Substitutions in a minibinder against a cyclophilin-like domain

The binder covered a surface of strands and adjoining loops on a cyclophilin-like domain-containing protein from the Terrabacteria group. This surface mixed aromatic and aliphatic side chains with a run of glycines, a pair of prolines and charges of both signs. All structures and binding effects were computed with a model, not measured.

Target sequence: MNNAKVKVTVNGSTVLSAQWEDNATAKALLKKMPFTIKMSNLYGREMCHRFGGGSLPVKASQNKDYAVGDISYWPPLGSLVILYGQNGEVFEQVSIGHIEDDIRFFSGMPEATILFETVKES

Starting binder, 88 residues: MEEKRKKAEKEYYEVNERIMEILEKLRPEYGFTPREFRRIIKKVFKVLKEARDDFIEKAANGEITKEEFFEEMLKKALEIVEEEAKKR

The predicted pose of the binder on its target:
């Protein structure tokens, strides 16, 4: 029982459930929870928040594909991204988590305020 | 030396931010589509990633400044922007 569950609340109303990875970057994000960030819709594929490059520890990153639902970290600008749309493009990622719910509704949102918080596991 | 390398690493990421800010300003000026712009970002940040460790070593040894590195990276980024613009 080592993978954390995370509650993701969009604009104070839509509640999503995510599984979280246990790598260094993902753990650093767990320690910051609860936190609220504004995320911008970019490129027709992602909601993005830039923490700044070097803002979180990164042990390894990988240029790879993604699935809709993935939460990833892009090291050059310290970007946390929620990938709601598939465009066939690989990019450098640290895997952070995966949202179990259907998140394609993000495509219609220019911005969203998103609360991330840990969920007590019973 | 650990302190100097940490400073150089911070400087590297500051250059990443400055380069991205410039690219974002250029996007509407050239009218790049999202796909074109993502291709530019990928190519530019591949160059920046490949230059990272060399910059950190040289900057920590006082052999290059942040501004010299920024100017070098900006030149390469602008070349990539122009190459992508010519494909249109």
């Amino acid at each position: 029982m080592n993978n954390a569950k995370v509650k993701v609340t969009v604009n104070g109303s839509t509640v999503l459930s995510a599984q979280w990875e246990d790598n260094a970057t993902a753990k650093a994000l767990l320690k910051k929870m609860p936190f609220t960030i504004k995320m911008s819709n970019l490129y027709g594929r992602e909601m993005c928040h830039r923490f700044g490059g070097g803002s979180l520890p990164v042990k390894a990153s990988q240029n790879k594909d993604y699935a809709v639902g993935d939460i990833s970290y892009w090291p050059p600008l310290g970007s946390l991204v929620i990938l709601y749309g598939q465009n066939g493009e690989v990019f450098e990622q640290v895997s952070i988590g995966h949202i179990e719910d259907d998140i394609r509704f993000f495509s219609g949102m220019p911005e969203a305020t998103i609360l991330f918080e840990t969920v007590k596991e019973s | 030396m650990e302190e100097k390398r940490k400073k150089a690493e911070k400087e590297y990421y500051e250059v990443n931010e400055r380069i991205m800010e410039i690219l974002e300003k250029l996007r509407p000026e050239y009218g790049f589509t999202p796909r074109e712009f993502r291709r530019i970002i990928k190519k530019v940040f591949k160059v920046l990633k490949e230059a990272r460790d060399d910059f950190i070593e040289k900057a920590a040894n006082g052999e290059i400044t942040k501004e010299e590195f920024f100017e070098e990276m900006l030149k390469k980024a602008l070349e990539i922007v122009e190459e992508e613009a010519k494909k249109r």

At the start, the binder's helix 1 lay against target residues R50, G53, G54, P76 and L77. Helix 2 ran across the target's Y43, W74 and P76 and reached its charged R45, E89 and E92. Each design was made from the current lead, the best binder predicted up to that point, and compared with it.

Design 1. With R27K in helix 1, the starting binder was predicted to be outperformed by a wide margin. The arginine had only grazed target Y43, and the lysine kept no lasting contact with the target. Elsewhere, binder K42 gained a hydrogen bond to the backbone of target V90, while binder K49 stopped packing against target E92. Since the substitution preserved the charge and added no contact of its own, the benefit was probably indirect. R27K was carried forward.

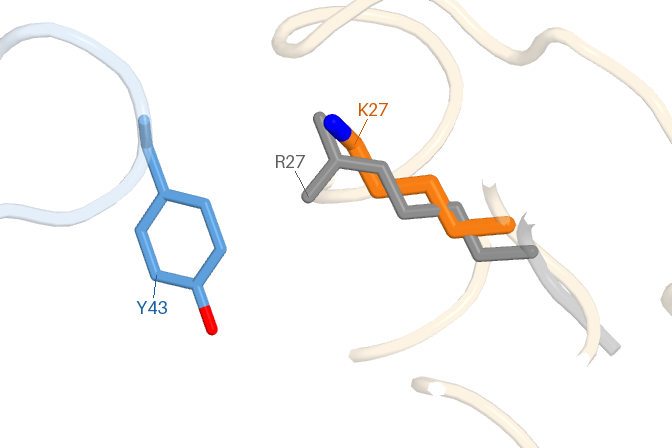
Binder substitution R27K beside target Y43, with the old side chain in gray, the new one in orange and the target in blue. Dashes in these pictures mark polar contacts in a single prediction; the discussion ignores those that don't recur across predictions.

Design 2. Swapping in E24Q on helix 1 left a far weaker predicted binder than the current lead. The glutamate had formed a salt bridge with target R50, which the glutamine only brushed. On helix 2, binder P34 and F37 also came away from target Y43, and binder R38 lost its packing against target E89. Glutamine is about the size of glutamate but neutral, so the missing charge was the likely cause. E24 was retained.

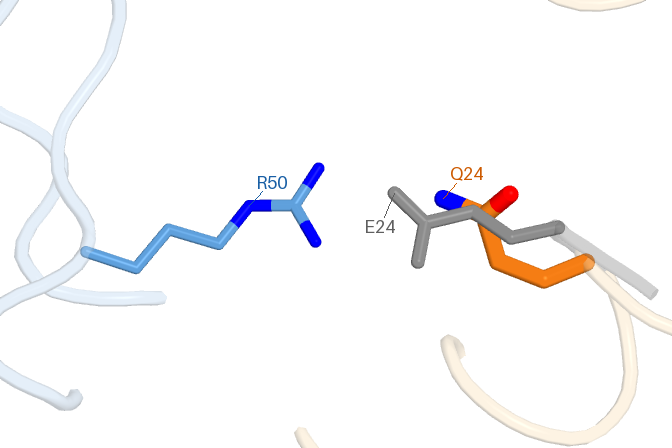
Binder substitution E24Q beside target R50.

Design 3. P34N, R38L and K42Y, all in helix 2, yielded a binder expected to grip the target more firmly than the current lead. N34 kept the proline's packing against target Y43 and added a hydrogen bond to its backbone. L38 gave up a salt bridge with target E89 but packed against the target's Y43, R45 and E89, without placing a positive charge next to R45. Y42 traded a hydrogen bond to the backbone of target V90 for packing against that residue and target N63. Binder R35 gained a hydrogen bond to the backbone of target N87 and packing against target E89, and binder N16 settled against target P76. The new hydrogen bonds and the relief of repulsion were both plausible contributors, though this design could not separate them. All three substitutions were carried forward.

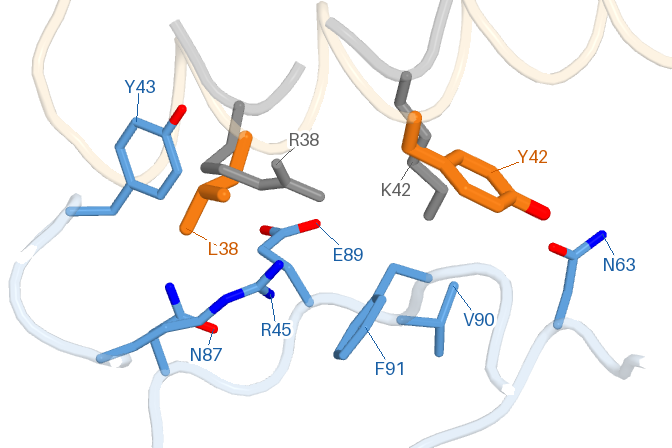
Binder substitutions R38L and K42Y among target Y43, R45, N63, N87, E89, V90 and F91.

Design 4. For Y42A in helix 2, computed binding was about unchanged relative to the current lead. Alanine lost the ring's contacts with target N63 and V90. Binder Y13 also left target P76, while binder R35 gained packing against target N87. The tyrosine at 42 therefore appeared dispensable, and its contacts were unlikely to explain the preceding gain. The lead kept Y42.

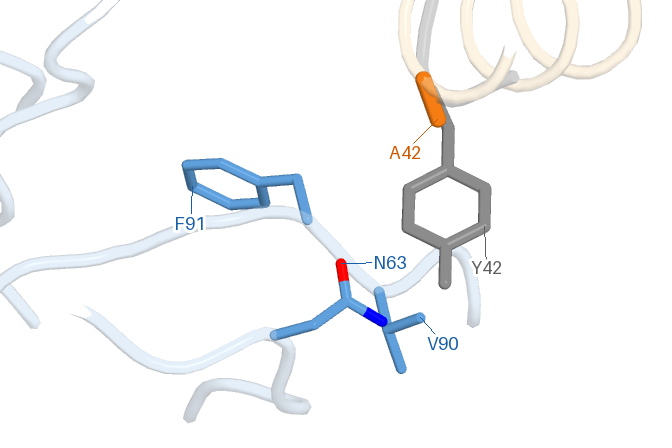
Binder substitution Y42A near target N63, V90 and F91.

Design 5. According to the model, E9K and P28K in helix 1, together with A60V in helix 2, sharply decreased binding. None of the original residues had been in steady contact with the target, and the variant could not be placed on it reliably. The contacts did not explain the loss, although a change in the binder's own shape or charge was possible. The substitutions were dropped.

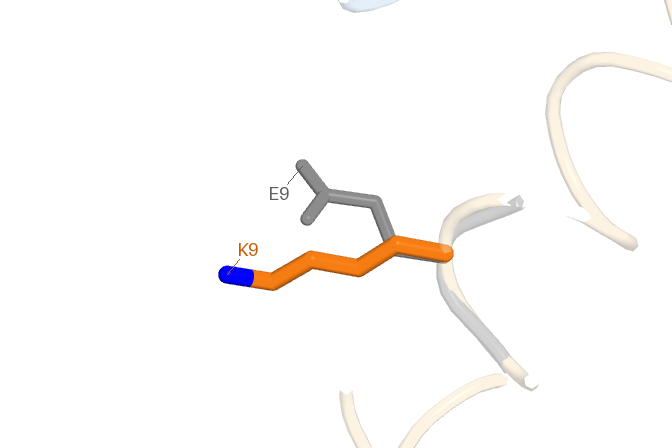
Binder substitution E9K, laid onto the earlier design's pose, with no target residue close enough to draw.

Design 6. N16Q in helix 1 with N34D and F45Y in helix 2, applied to the current lead, gave a much looser predicted binder. Q16 preserved both the packing and the backbone hydrogen bond at target P76. D34 stayed against target Y43 but lost the hydrogen bond, and Y45 kept the phenylalanine's contact with target P76 but not with W74. Binder Y13 also left target P76, and binder Y42 left target N63 and V90. Aspartate lacks asparagine's side-chain donor, and the added hydroxyl at 45 may have suited a nonpolar patch poorly, but neither effect was isolated. The lead stood.

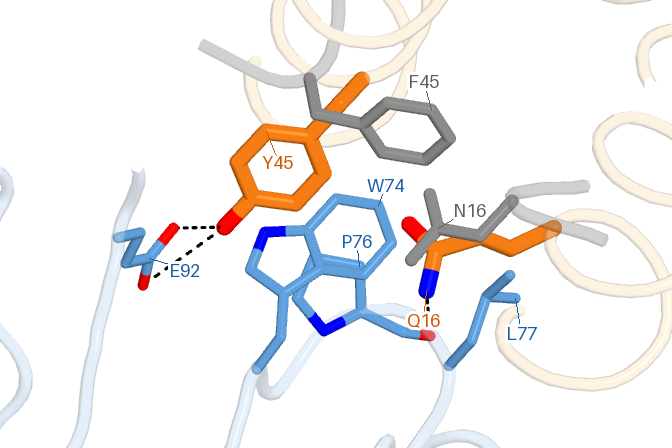
Binder substitutions F45Y and N16Q with target W74, P76, L77 and E92.

Design 7. With Y13N in helix 1, the current lead remained by far the better predicted binder. The tyrosine had rested against target G53, G54 and P76, and with asparagine the model found no dependable binding arrangement. Glycines leave the backbone exposed to a broad, flat ring, and a short polar amide probably could not cover the same surface. Y13 was retained.

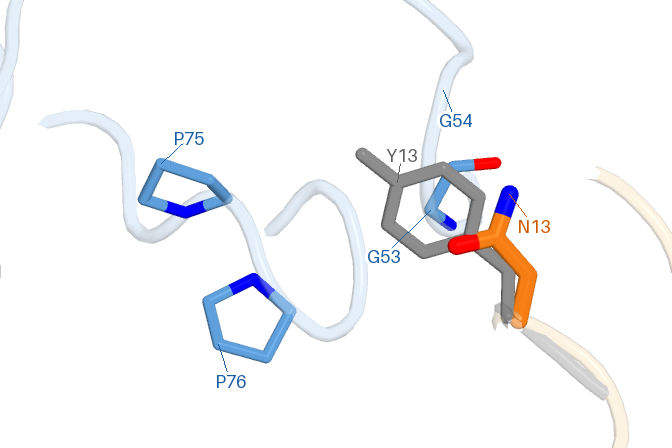
Binder substitution Y13N, laid onto the earlier design's pose, with target G53, G54, P75 and P76.

Design 8. Introducing M20R in helix 1 left the binder far weaker in the prediction. Methionine had packed against target L77, whereas the arginine variant had no well-defined position on the target. A charged group is costly to shield from water, which likely made it a poor partner for the leucine. M20 stayed.

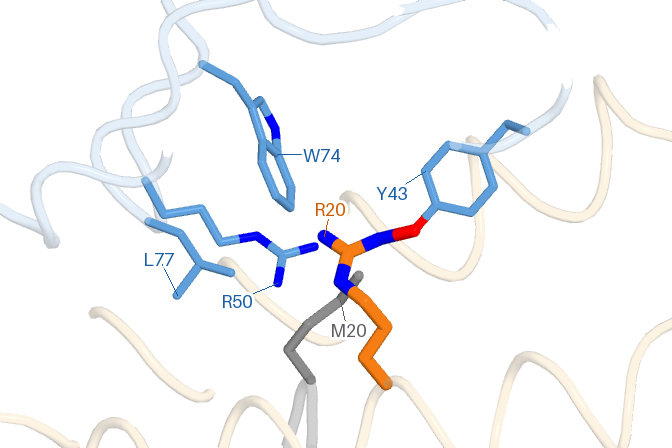
Binder substitution M20R with target Y43, R50, W74 and L77.

Design 9. L38M, Y42F and K49Y in helix 2 produced a binder modelled to hold the target much less firmly than the current lead. M38 kept the leucine's contacts with target Y43 and R45 but not E89, and the ring at 42 moved from target N63 and V90 to W74 and F91. Y49 made no lasting contact, where lysine had hydrogen-bonded to target S61 and both packed and formed a salt bridge with target E92. Binder Y13 and N16 also lost packing against target P76. Removing the charge pair was a plausible cause, but its share could not be separated from the rest. None of these was kept.

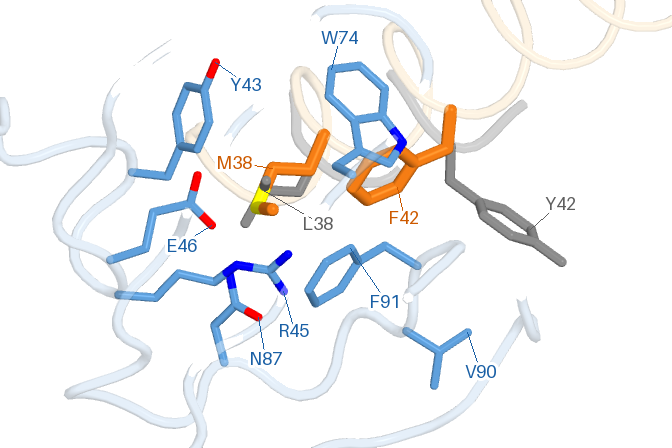
Binder substitutions L38M and Y42F among target Y43, R45, E46, W74, N87, V90 and F91.

Design 10. For N16I and E24D in helix 1 with N34S in helix 2, predicted binding was greatly weakened relative to the current lead. I16 packed against target L77 in place of P76, and its side chain could not form the asparagine's hydrogen bond. S34 still touched target Y43 but no longer bonded to its backbone. D24, though shorter, kept the salt bridge with target R50. Binder Y42 lost contact with target N63, and binder K49 lost its hydrogen bond to target S61. The missing bonds to the target backbone offered one explanation, without clearing D24. The lead was unchanged.

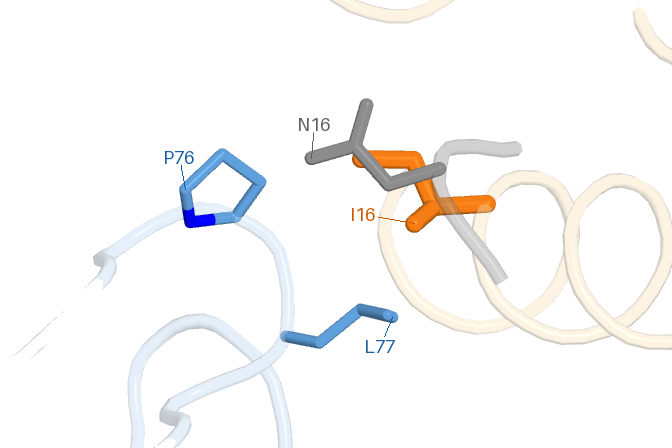
Binder substitution N16I beside target P76 and L77.

Design 11. In the model, R39H in helix 2 left binding essentially unaffected. The arginine's salt bridge with target E89 gave way to a hydrogen bond and packing with the same residue. Binder R35 and L38 stopped packing against that glutamate, and R35 lost its bond to the backbone of target N87. This loop seemed to accept more than one arrangement of polar partners. The lead kept R39.

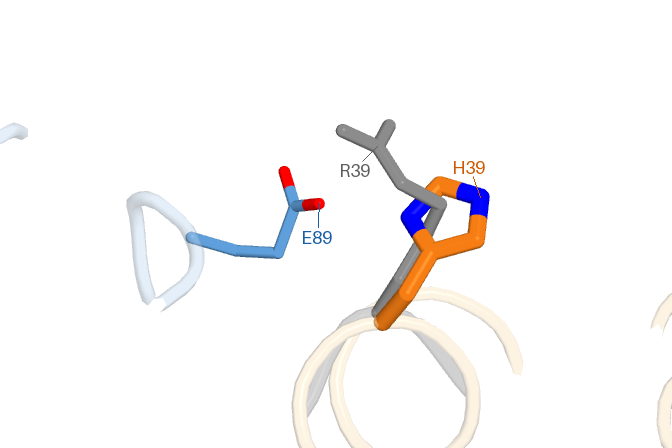
Binder substitution R39H beside target E89.

Design 12. N34V, applied to helix 2 of the current lead, yielded a looser predicted binder. Valine still packed against target Y43, but the hydrogen bond to its backbone disappeared, and no other contact changed. This single substitution suggested that the asparagine's amide contributed something beyond filling space. Proline, aspartate and serine had likewise packed here without making that bond. N34 was retained.

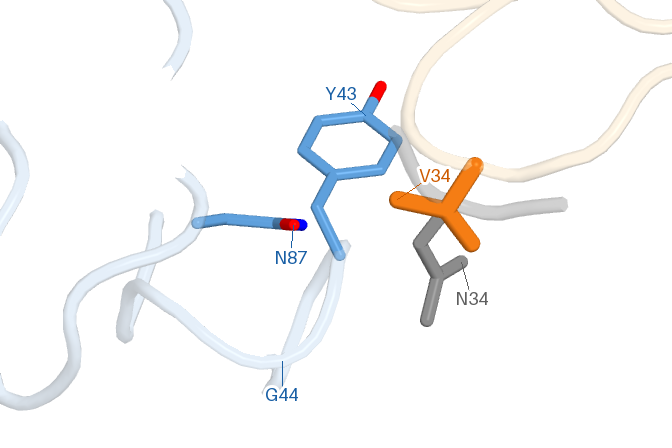
Binder substitution N34V with target Y43, G44 and N87.

Design 13. Set against Y13S in helix 1, the current lead was predicted to be much the better binder. Serine removed the ring that had covered target G53, G54 and P76, and no reliable complex emerged. As with asparagine, a small polar side chain appeared unable to replace that broad contact. The substitution was dropped.

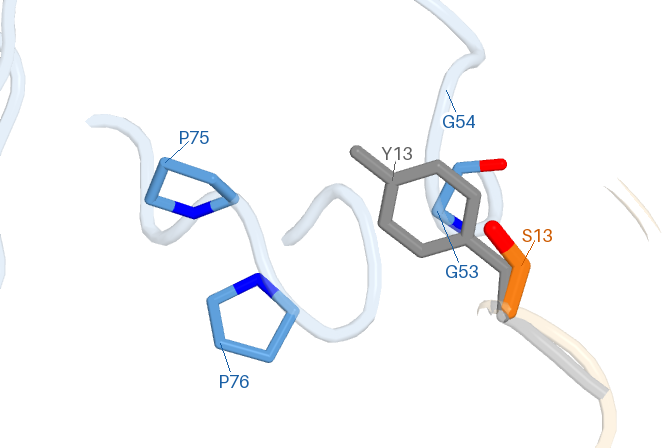
Binder substitution Y13S, laid onto the earlier design's pose, with target G53, G54, P75 and P76.

Design 14. Swapping in E24N on helix 1 made the expected binding far weaker. Asparagine had no charge to sustain the salt bridge with target R50, and the binder's placement became uncertain. Both neutral amides had now fared badly as single substitutions, which strengthened the inference that this position needed an acid. E24 stayed.

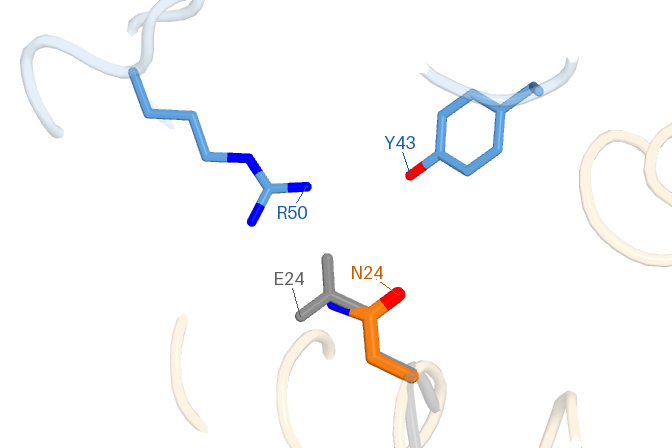
Binder substitution E24N, laid onto the earlier design's pose, with target Y43 and R50.

Design 15. Y13N and N16Q in helix 1 with N34D in helix 2 gave a binder predicted to grip far less firmly than the current lead. The original residues had engaged the target's G53, G54, P76 and Y43, but the variant could not be positioned well enough to assign new contacts. Y13N alone had been enough for such a loss, so little could be inferred about the other two. None was carried forward.

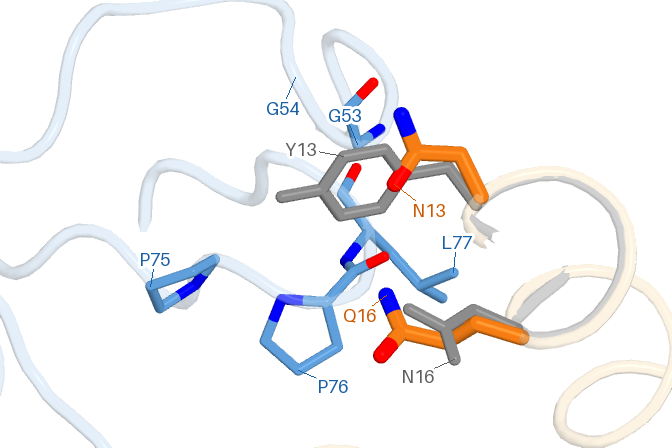
Binder substitutions Y13N and N16Q, laid onto the earlier design's pose, with target G53, G54, P75, P76 and L77.

Design 16. For E17D in helix 1, computed binding was about level with the current lead. Glutamate had packed against target L77, which the shorter aspartate scarcely reached. Binder Y13 and N16 lost packing against target P76, while binder R35 gained it against target N87. Binder Y42 exchanged target N63 for contact with W74 and a hydrogen bond to R45. Either the contact at 17 mattered little or these shifts made up for it. The lead kept E17.

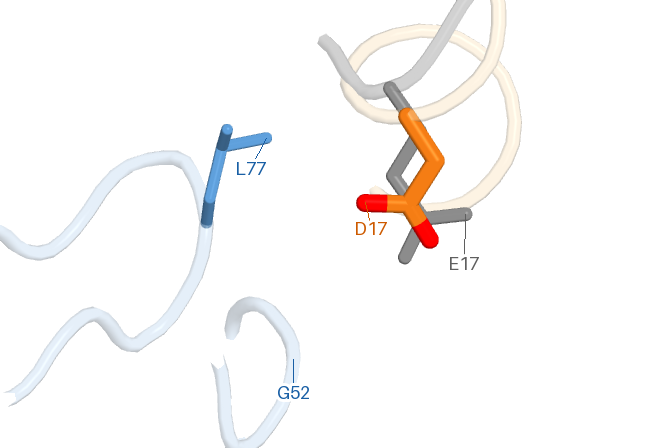
Binder substitution E17D near target G52 and L77.

Design 17. According to the model, Y13I in helix 1 greatly decreased binding. Isoleucine reached target G53 but not G54 or P76. Binder N16 lost its hydrogen bond and packing at target P76, and binder I41 left target W74. Binder Y42 gained a hydrogen bond to target R45 and packing against target W74 and F91, evidently without compensating. Taken with the asparagine and serine variants, this suggested that position 13 needed the ring's breadth, and that hydrophobicity alone was insufficient. Y13 was retained.

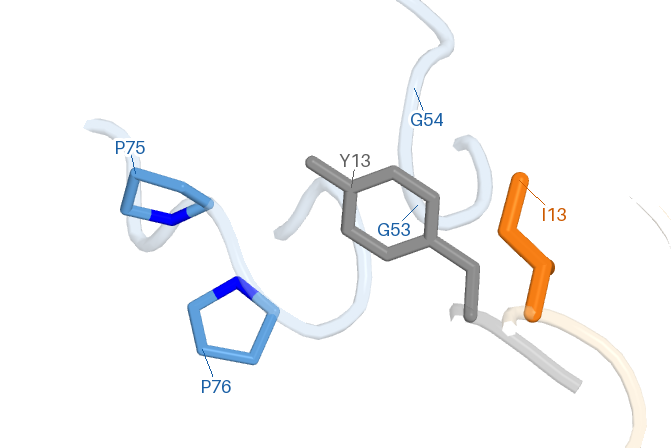
Binder substitution Y13I with target G53, G54, P75 and P76.

The best of the series was design 3, carrying R27K, P34N, R38L and K42Y. It was predicted to bind far better than the start, and its interface was modelled with confidence.

Final sequence: MEEKRKKAEKEYYEVNERIMEILEKLKPEYGFTNREFLRIIYKVFKVLKEARDDFIEKAANGEITKEEFFEEMLKKALEIVEEEAKKR

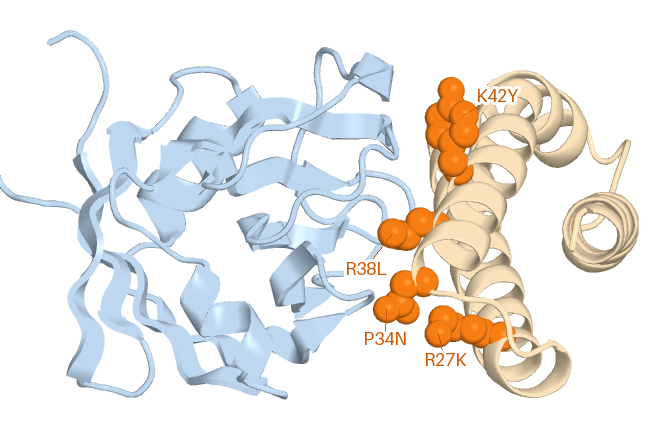
The whole final complex, with the target in pale blue, the binder in pale orange and the side chains that differ from the start as orange spheres.

On helix 1, the predictions favored a broad aromatic ring at 13 over target G53, G54 and P76, a nonpolar residue such as methionine at 20 against target L77, and glutamate at 24 opposite target R50. Lysine was strongly preferred to arginine at 27, for reasons the contacts left unclear. On helix 2, they favored asparagine at 34, bonded to the backbone of target Y43.

Other preferences rested only on combined substitutions: asparagine at 16 for the backbone of target P76, leucine at 38 beside target R45, phenylalanine at 45 against target W74 and P76, and lysine at 49 paired with target E92. Binder F37 and I41 packed against the target's aromatic residues and binder R35 paired with target E89, but these were never varied. Binder positions 17, 39 and 42 each tolerated a single substitution. The changes the predictions most clearly advised against were removing the ring at 13, placing arginine at 20, neutralizing 24 and giving up the hydrogen bond at 34.